Interface mutations in a minibinder designed against ZipA

The target was the bacterial cell division protein ZipA: MKQLGTLYFFCGKMGAGKSTKSKQLAIDKHAVLLSEDEWLSSIYPNQIASFEDYLKFSAQLKPLVKKHVQNILSVGTDVVMDFPANTQKLRKWFLDMASEVNASHQLIFLNLNNGQCLRQIAQRRIEQPERAAFDTESVFIHVTKFFEAPEASEGLNILEFSGKE

The starting design was an 82-residue minibinder: MLAKIVKKAGKGYELQFDELAEFKAQDDEGQKKVAKKYDKKAEKIIKKIAKELADDEDGKKEVEKVLRKIFLEGFKSAFRDV

Folding the sequences together gives this model.
């Protein structure tokens, strides 16, 4: 009986390092990395010019990505998904995707405090000055109001990281 | 010029926080409607900033182009956390 792959996905406040951690985890696990931004830009080049475009094409993308991920998991290969998962609704999509094929999952919760996240955002502004308009404390405070920390009632296998080290 | 564009774009973001909150409160169909509202408001803000920063039509178009890119990348980044 062949062991199935594990589905890894991430939640964490703005600036917690989700994209960086996803790349490293994929290397460490010899997993297939899927990035929403990479897929959208490859399939819909120069077609996403607005929020409405993003919602439309993201919704079109999701069924294909789900089937593809389930096929990868079914042949015993791990998958790391750099896709949005900061709400219970978003996380349920990942949970259902794995459970439908009886694959394991793991949510990586990057549980950095506000000060840690803001320091990382400030560093990112320096390294990526094109982000300076939105890598701000004001944006962080506002979007953090919508962050839903994972809860036991969701039935997720959670691996929590803090930046206390 | 770019530093001025970036500063104005940051303030433009803050004007759209109400739409982000509204988006989060909606189901899938309501979210489509809010996204349209958001995009219309963003275009209005972009054109206002371009008018403030440029003296002629070619300059306005250039500022709008930079602003659209900045607004799209910022909105994608913020909505990933939403």

Binder helix 1 lay along the target from A132 to F146, while helix 2 met target S50, F51 and E52. Helix 3 touched both patches and also reached target M14, K18, P84 and N86. All structures and binding outcomes were computational predictions, and none was measured. Each trial mutated the best binder so far, called the parent, and was compared with it.

1. Mutating L to F at position 20 and Y to F at position 38 made predicted binding far weaker. In the parent, L20 rested against target H142 and Y38 against target F51. The variant could not be placed reliably, so the effects of added bulk at one site and a missing hydroxyl at the other remained unresolved.

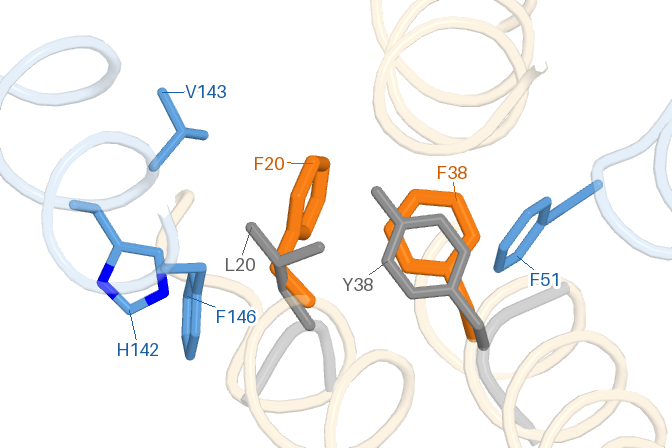
L to F at position 20 and Y to F at position 38, overlaid on the parent's pose, with old side chains gray, new ones orange and target F51, H142, V143 and F146 blue. Throughout, dashed lines are the polar contacts of just the one model drawn; a bond that most other predictions lack is treated as absent in the text.

2. With D to N at position 81 and V to M at position 82, computed binding went up. Neutral N81 replaced a salt bridge to target K18 with a hydrogen bond and also bonded to the backbone of target M14. Where valine had only grazed the target, the longer methionine packed against V143 and F146. Either mutation could have been responsible, and both were carried forward.

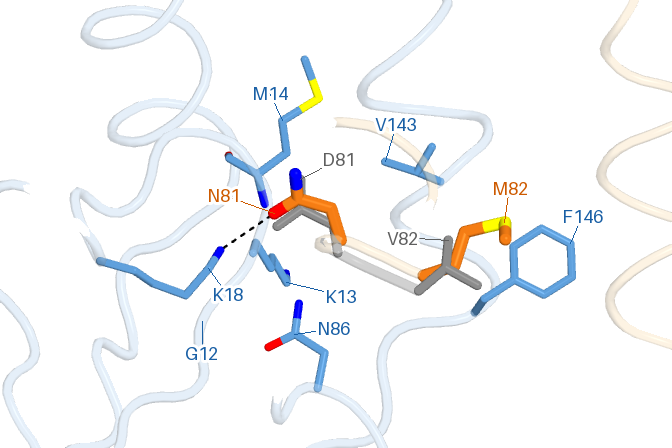
D to N at position 81 and V to M at position 82, with target M14, K18, N86, V143 and F146.

3. A to T at position 35 and G to I at position 74 gave a large predicted loss. Both residues gained contacts, T35 with target L55 and I74 with target V139, but helix 1 lost packing against target A132, F134 and V139. The added bulk may have displaced more useful interactions.

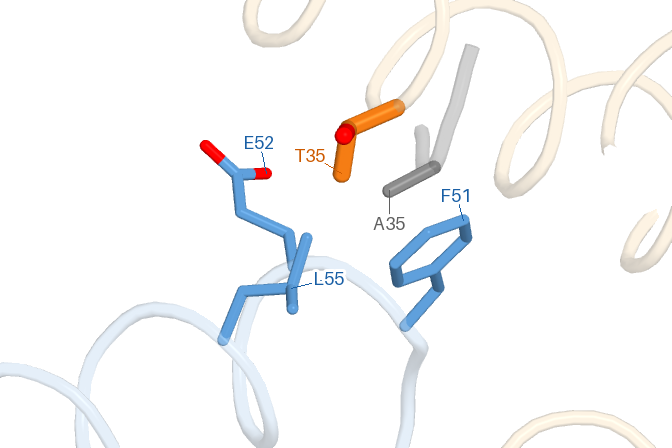
A to T at position 35, with target F51, E52 and L55.

4. M to L at position 82 was predicted to destabilize the complex. Leucine still met target V143 and F146, but binder K24 lost a salt bridge to target E148, and binder R80 a backbone hydrogen bond with target N86. Unbranched methionine perhaps fitted this terminal position more easily.

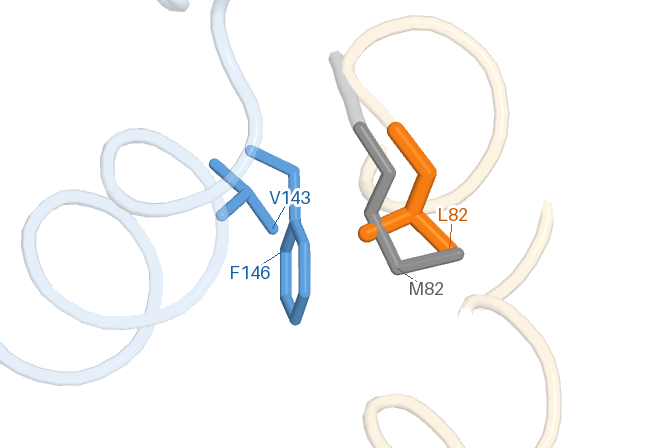
M to L at position 82, beside target V143 and F146.

5. Changing D to H at position 39 lowered computed binding. The helix 2 aspartate had hydrogen-bonded to target S50 and the backbone of F51 and E52, whereas histidine only brushed S50. A carboxylate suits exposed backbone amides, which probably outweighed its repulsion from target E52.

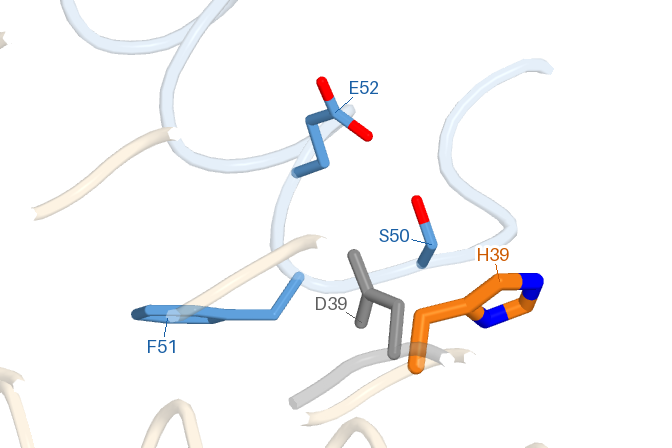
D to H at position 39, with target S50, F51 and E52.

6. K to I at position 32 produced a predicted gain. Lysine had made no consistent contact, while isoleucine lay against target E52 and K56, whose side chains offer nonpolar carbon beneath their charged tips. This extra packing on helix 2 apparently outweighed hydrogen bonds lost at binder D39, R80 and N81. The variant became the parent.

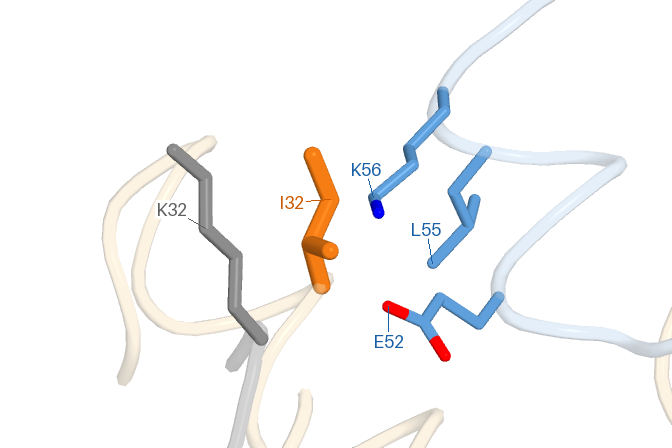
K to I at position 32, with target E52, L55 and K56.

7. After mutation of A to R at position 35 and E to V at position 73, computed binding fell sharply. Binder A35 had sat against target F51 and E52, and binder E73 against target F134. The variant docked differently, with R35 disengaged and V73 on target E38, W39 and S42. Neither mutation was tested alone.

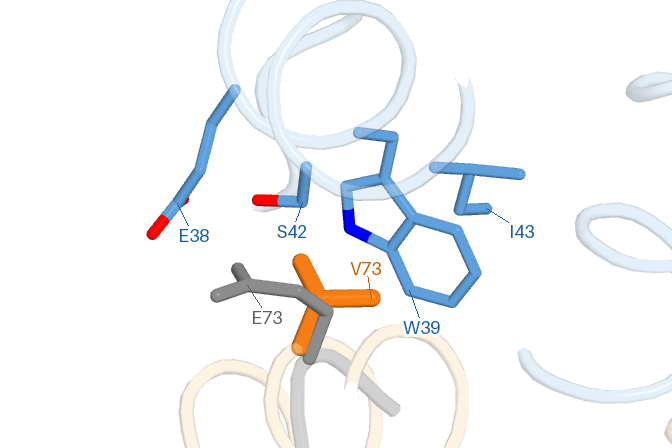
E to V at position 73, with the parent overlaid on the variant's pose beside target E38, W39, S42 and I43.

8. V to T at position 6 and N to F at position 81 left predicted binding much weaker. The more polar T6 gave up valine's packing against target A132 and A133. Binder F81 touched target M14 and V143 but lacked the hydrogen bonds with K18 and N86. Both losses plausibly contributed.

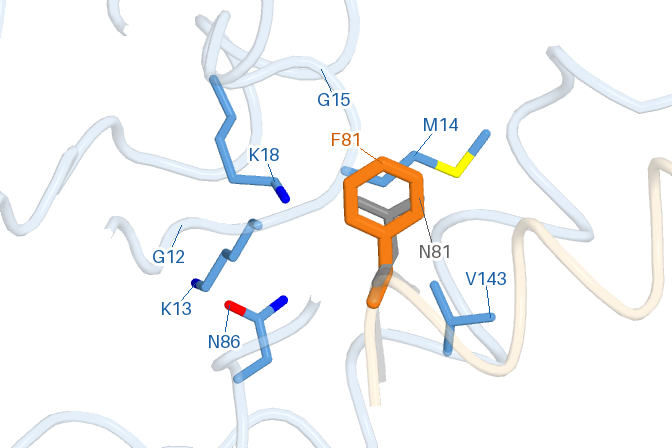
N to F at position 81, with target M14, K18, N86 and V143.

9. E to Y at position 14 left predicted binding essentially unchanged. The glutamate's hydrogen bond to target S138 disappeared and tyrosine found no lasting partner, suggesting that this helix 1 bond contributed little. The parent was retained.

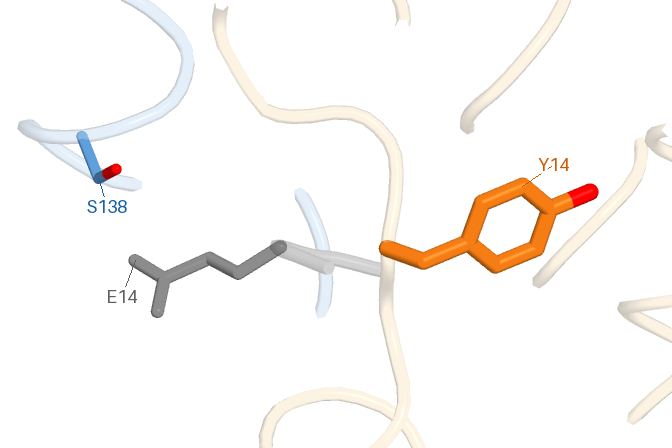
E to Y at position 14, with target S138.

10. K to I at position 36 and D to E at position 39 were predicted to destabilize the complex greatly. Binder I36 still touched target E52, but E39 no longer bonded to that residue's backbone, and binder Y38 came away from target F51. Glutamate may have been too long for the site, although the lost positive charge beside target E52 could also have mattered.

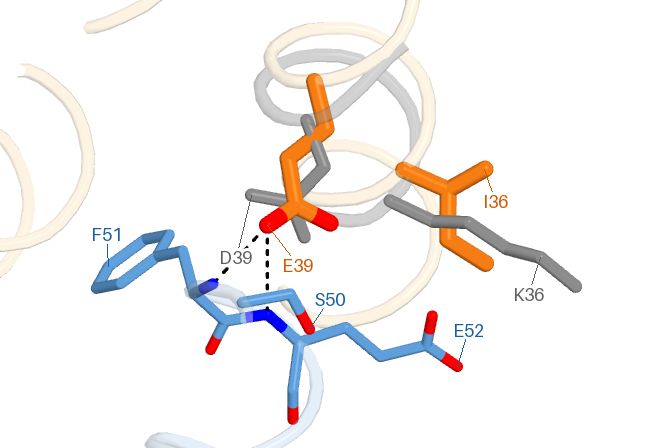
K to I at position 36 and D to E at position 39, with target S50, F51 and E52.

11. Mutating Y to M at position 38 made predicted binding stronger. Methionine kept the contact with target F51, while binder F79 gained packing against target P84 and binder R80 regained its backbone hydrogen bond with target N86. Although binder L20 lost touch with target F146, the more flexible side chain may have let helix 3 settle better. The mutation was carried forward.

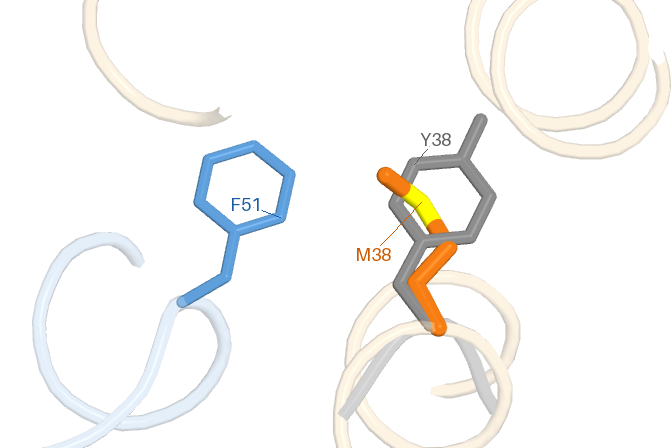
Y to M at position 38, beside target F51.

12. With R to L at position 80, computed binding went down. Leucine preserved the packing against target P84 and the backbone hydrogen bond with N86, but could not replace arginine's salt bridges to target E36 and D82. This acidic patch appeared to favor a positive charge on helix 3.

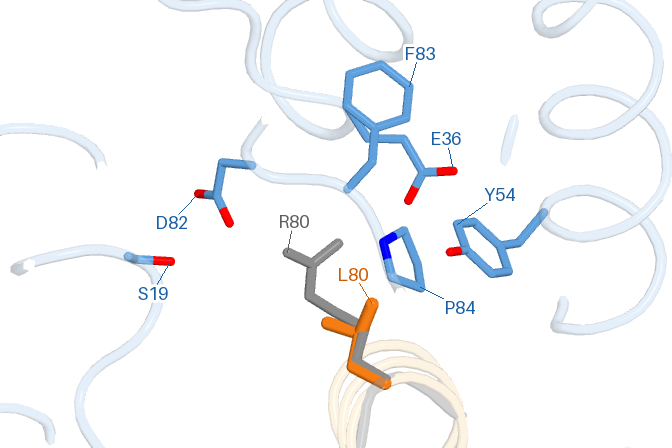
R to L at position 80, with target E36, D82 and P84.

13. F to P at position 17 caused a large predicted loss. Phenylalanine had covered target S138, V139 and H142, with a backbone hydrogen bond to H142. No dependable pose emerged for the variant, but proline both removed the aromatic ring and probably distorted helix 1.

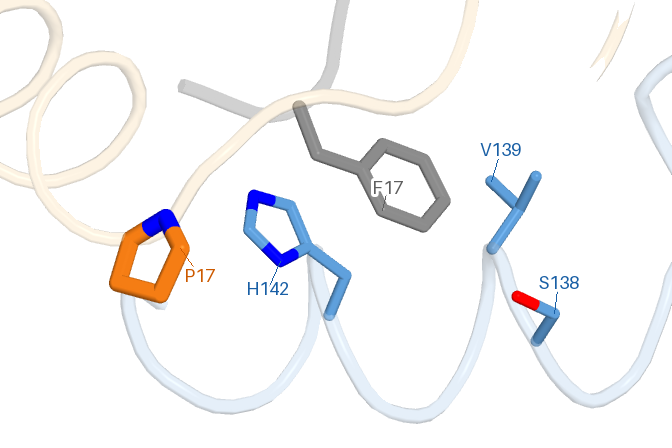
F to P at position 17, overlaid on the parent's pose beside target S138, V139 and H142.

14. Changing K to Y at position 36 sent computed binding far down. Lysine had lain against target E52, and the variant's placement was too uncertain to reveal a cause. As in trial 10, removing a flexible, positive side chain beside an acidic residue may have been costly.

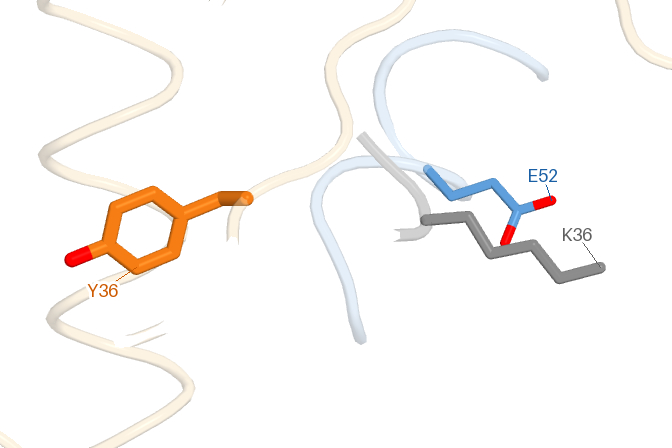
K to Y at position 36, overlaid on the parent's pose beside target E52.

15. F to K at position 17 and F to Y at position 79 made predicted binding much weaker. Binder Y79 kept the contacts with target F51, Y54, L55 and P84, whereas K17 held none of those with target S138, V139 and H142. Binder N81 and M82 also lost contacts. The missing ring at position 17 was a plausible cause, though the added hydroxyl could not be excluded.

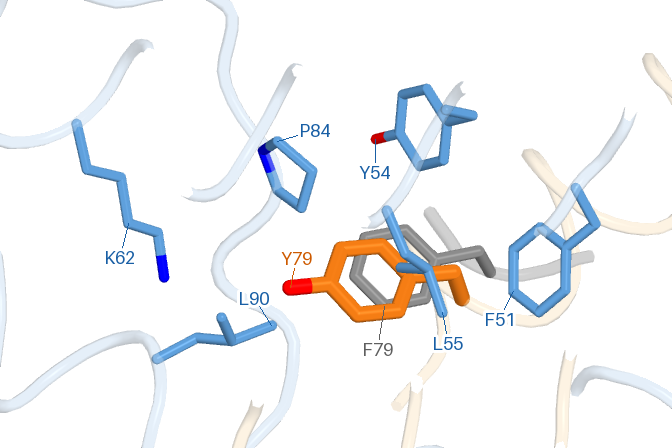
F to Y at position 79, with target F51, Y54, L55 and P84.

16. V to P at position 6 and A to Y at position 35 were predicted to destabilize the complex severely. Neither new residue engaged the target consistently, and the binder shifted, separating its D28 from target K89 and its M38 from target F51. Proline may have disturbed helix 1, and tyrosine may have overfilled alanine's place against target F51 and E52.

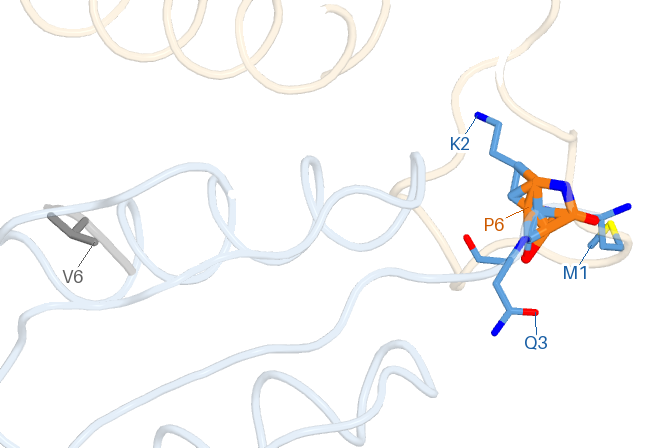
V to P at position 6, with the parent overlaid on the variant's pose beside target M1, K2 and Q3.

17. A to F at position 21 brought a steep predicted loss. The helix 1 alanine had sat against target F146, possibly leaving no room for a ring. The variant had no reliable pose in which to check this.

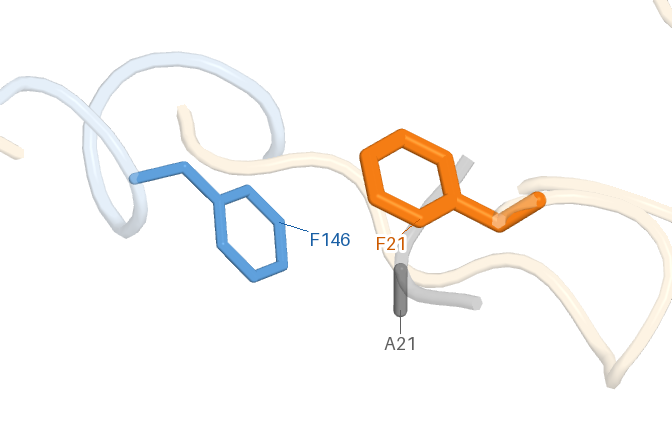
A to F at position 21, overlaid on the parent's pose beside target F146.

18. Following L to Q at position 20, predicted binding was far weaker. Glutamine touched target F146 instead of H142, and binder V6 and Y13 lost packing along target A132 to F134. New contacts from binder E14 and L15 evidently did not compensate, suggesting that leucine helped seat helix 1.

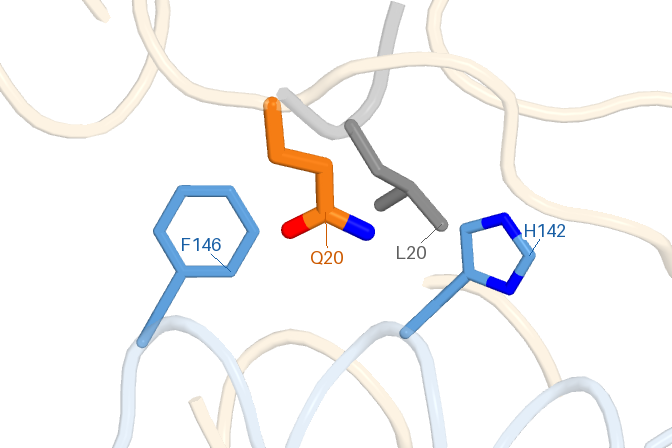
L to Q at position 20, with target H142 and F146.

The best design came from trial 11 and carried I32, M38, N81 and M82, with far stronger predicted binding than the start: MLAKIVKKAGKGYELQFDELAEFKAQDDEGQIKVAKKMDKKAEKIIKKIAKELADDEDGKKEVEKVLRKIFLEGFKSAFRNM

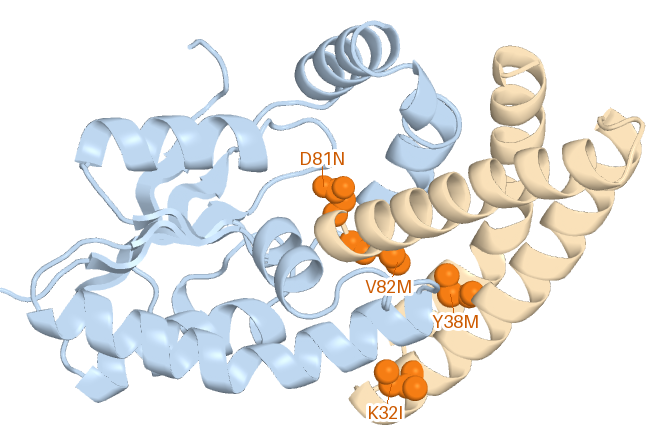
The final complex, with the target pale blue, the binder pale orange and side chains differing from the start shown as orange spheres.

Overall, the predictions favored nonpolar side chains of closely matched size. On binder helix 1, these were an aromatic F17 against target V139 and H142, an aliphatic L20 against H142 and a small A21 against F146, while position 14 tolerated tyrosine. Around target F51 to K56, they favored hydrophobic I32, flexible M38 and probably a small residue at position 35, although that site was only mutated in pairs. At the binder's C terminus, methionine was preferred to leucine against target V143 and F146.

The favored polar residues were binder D39 facing the backbone of target F51 and E52, K36 beside target E52, and R80 between target E36 and D82. Binder N81, near target K18, was favored in combination with M82. The predictions argued against proline in helix 1, aromatic bulk at positions 21 and 36, glutamine at position 20, and new contacts gained at the expense of helix 1 packing.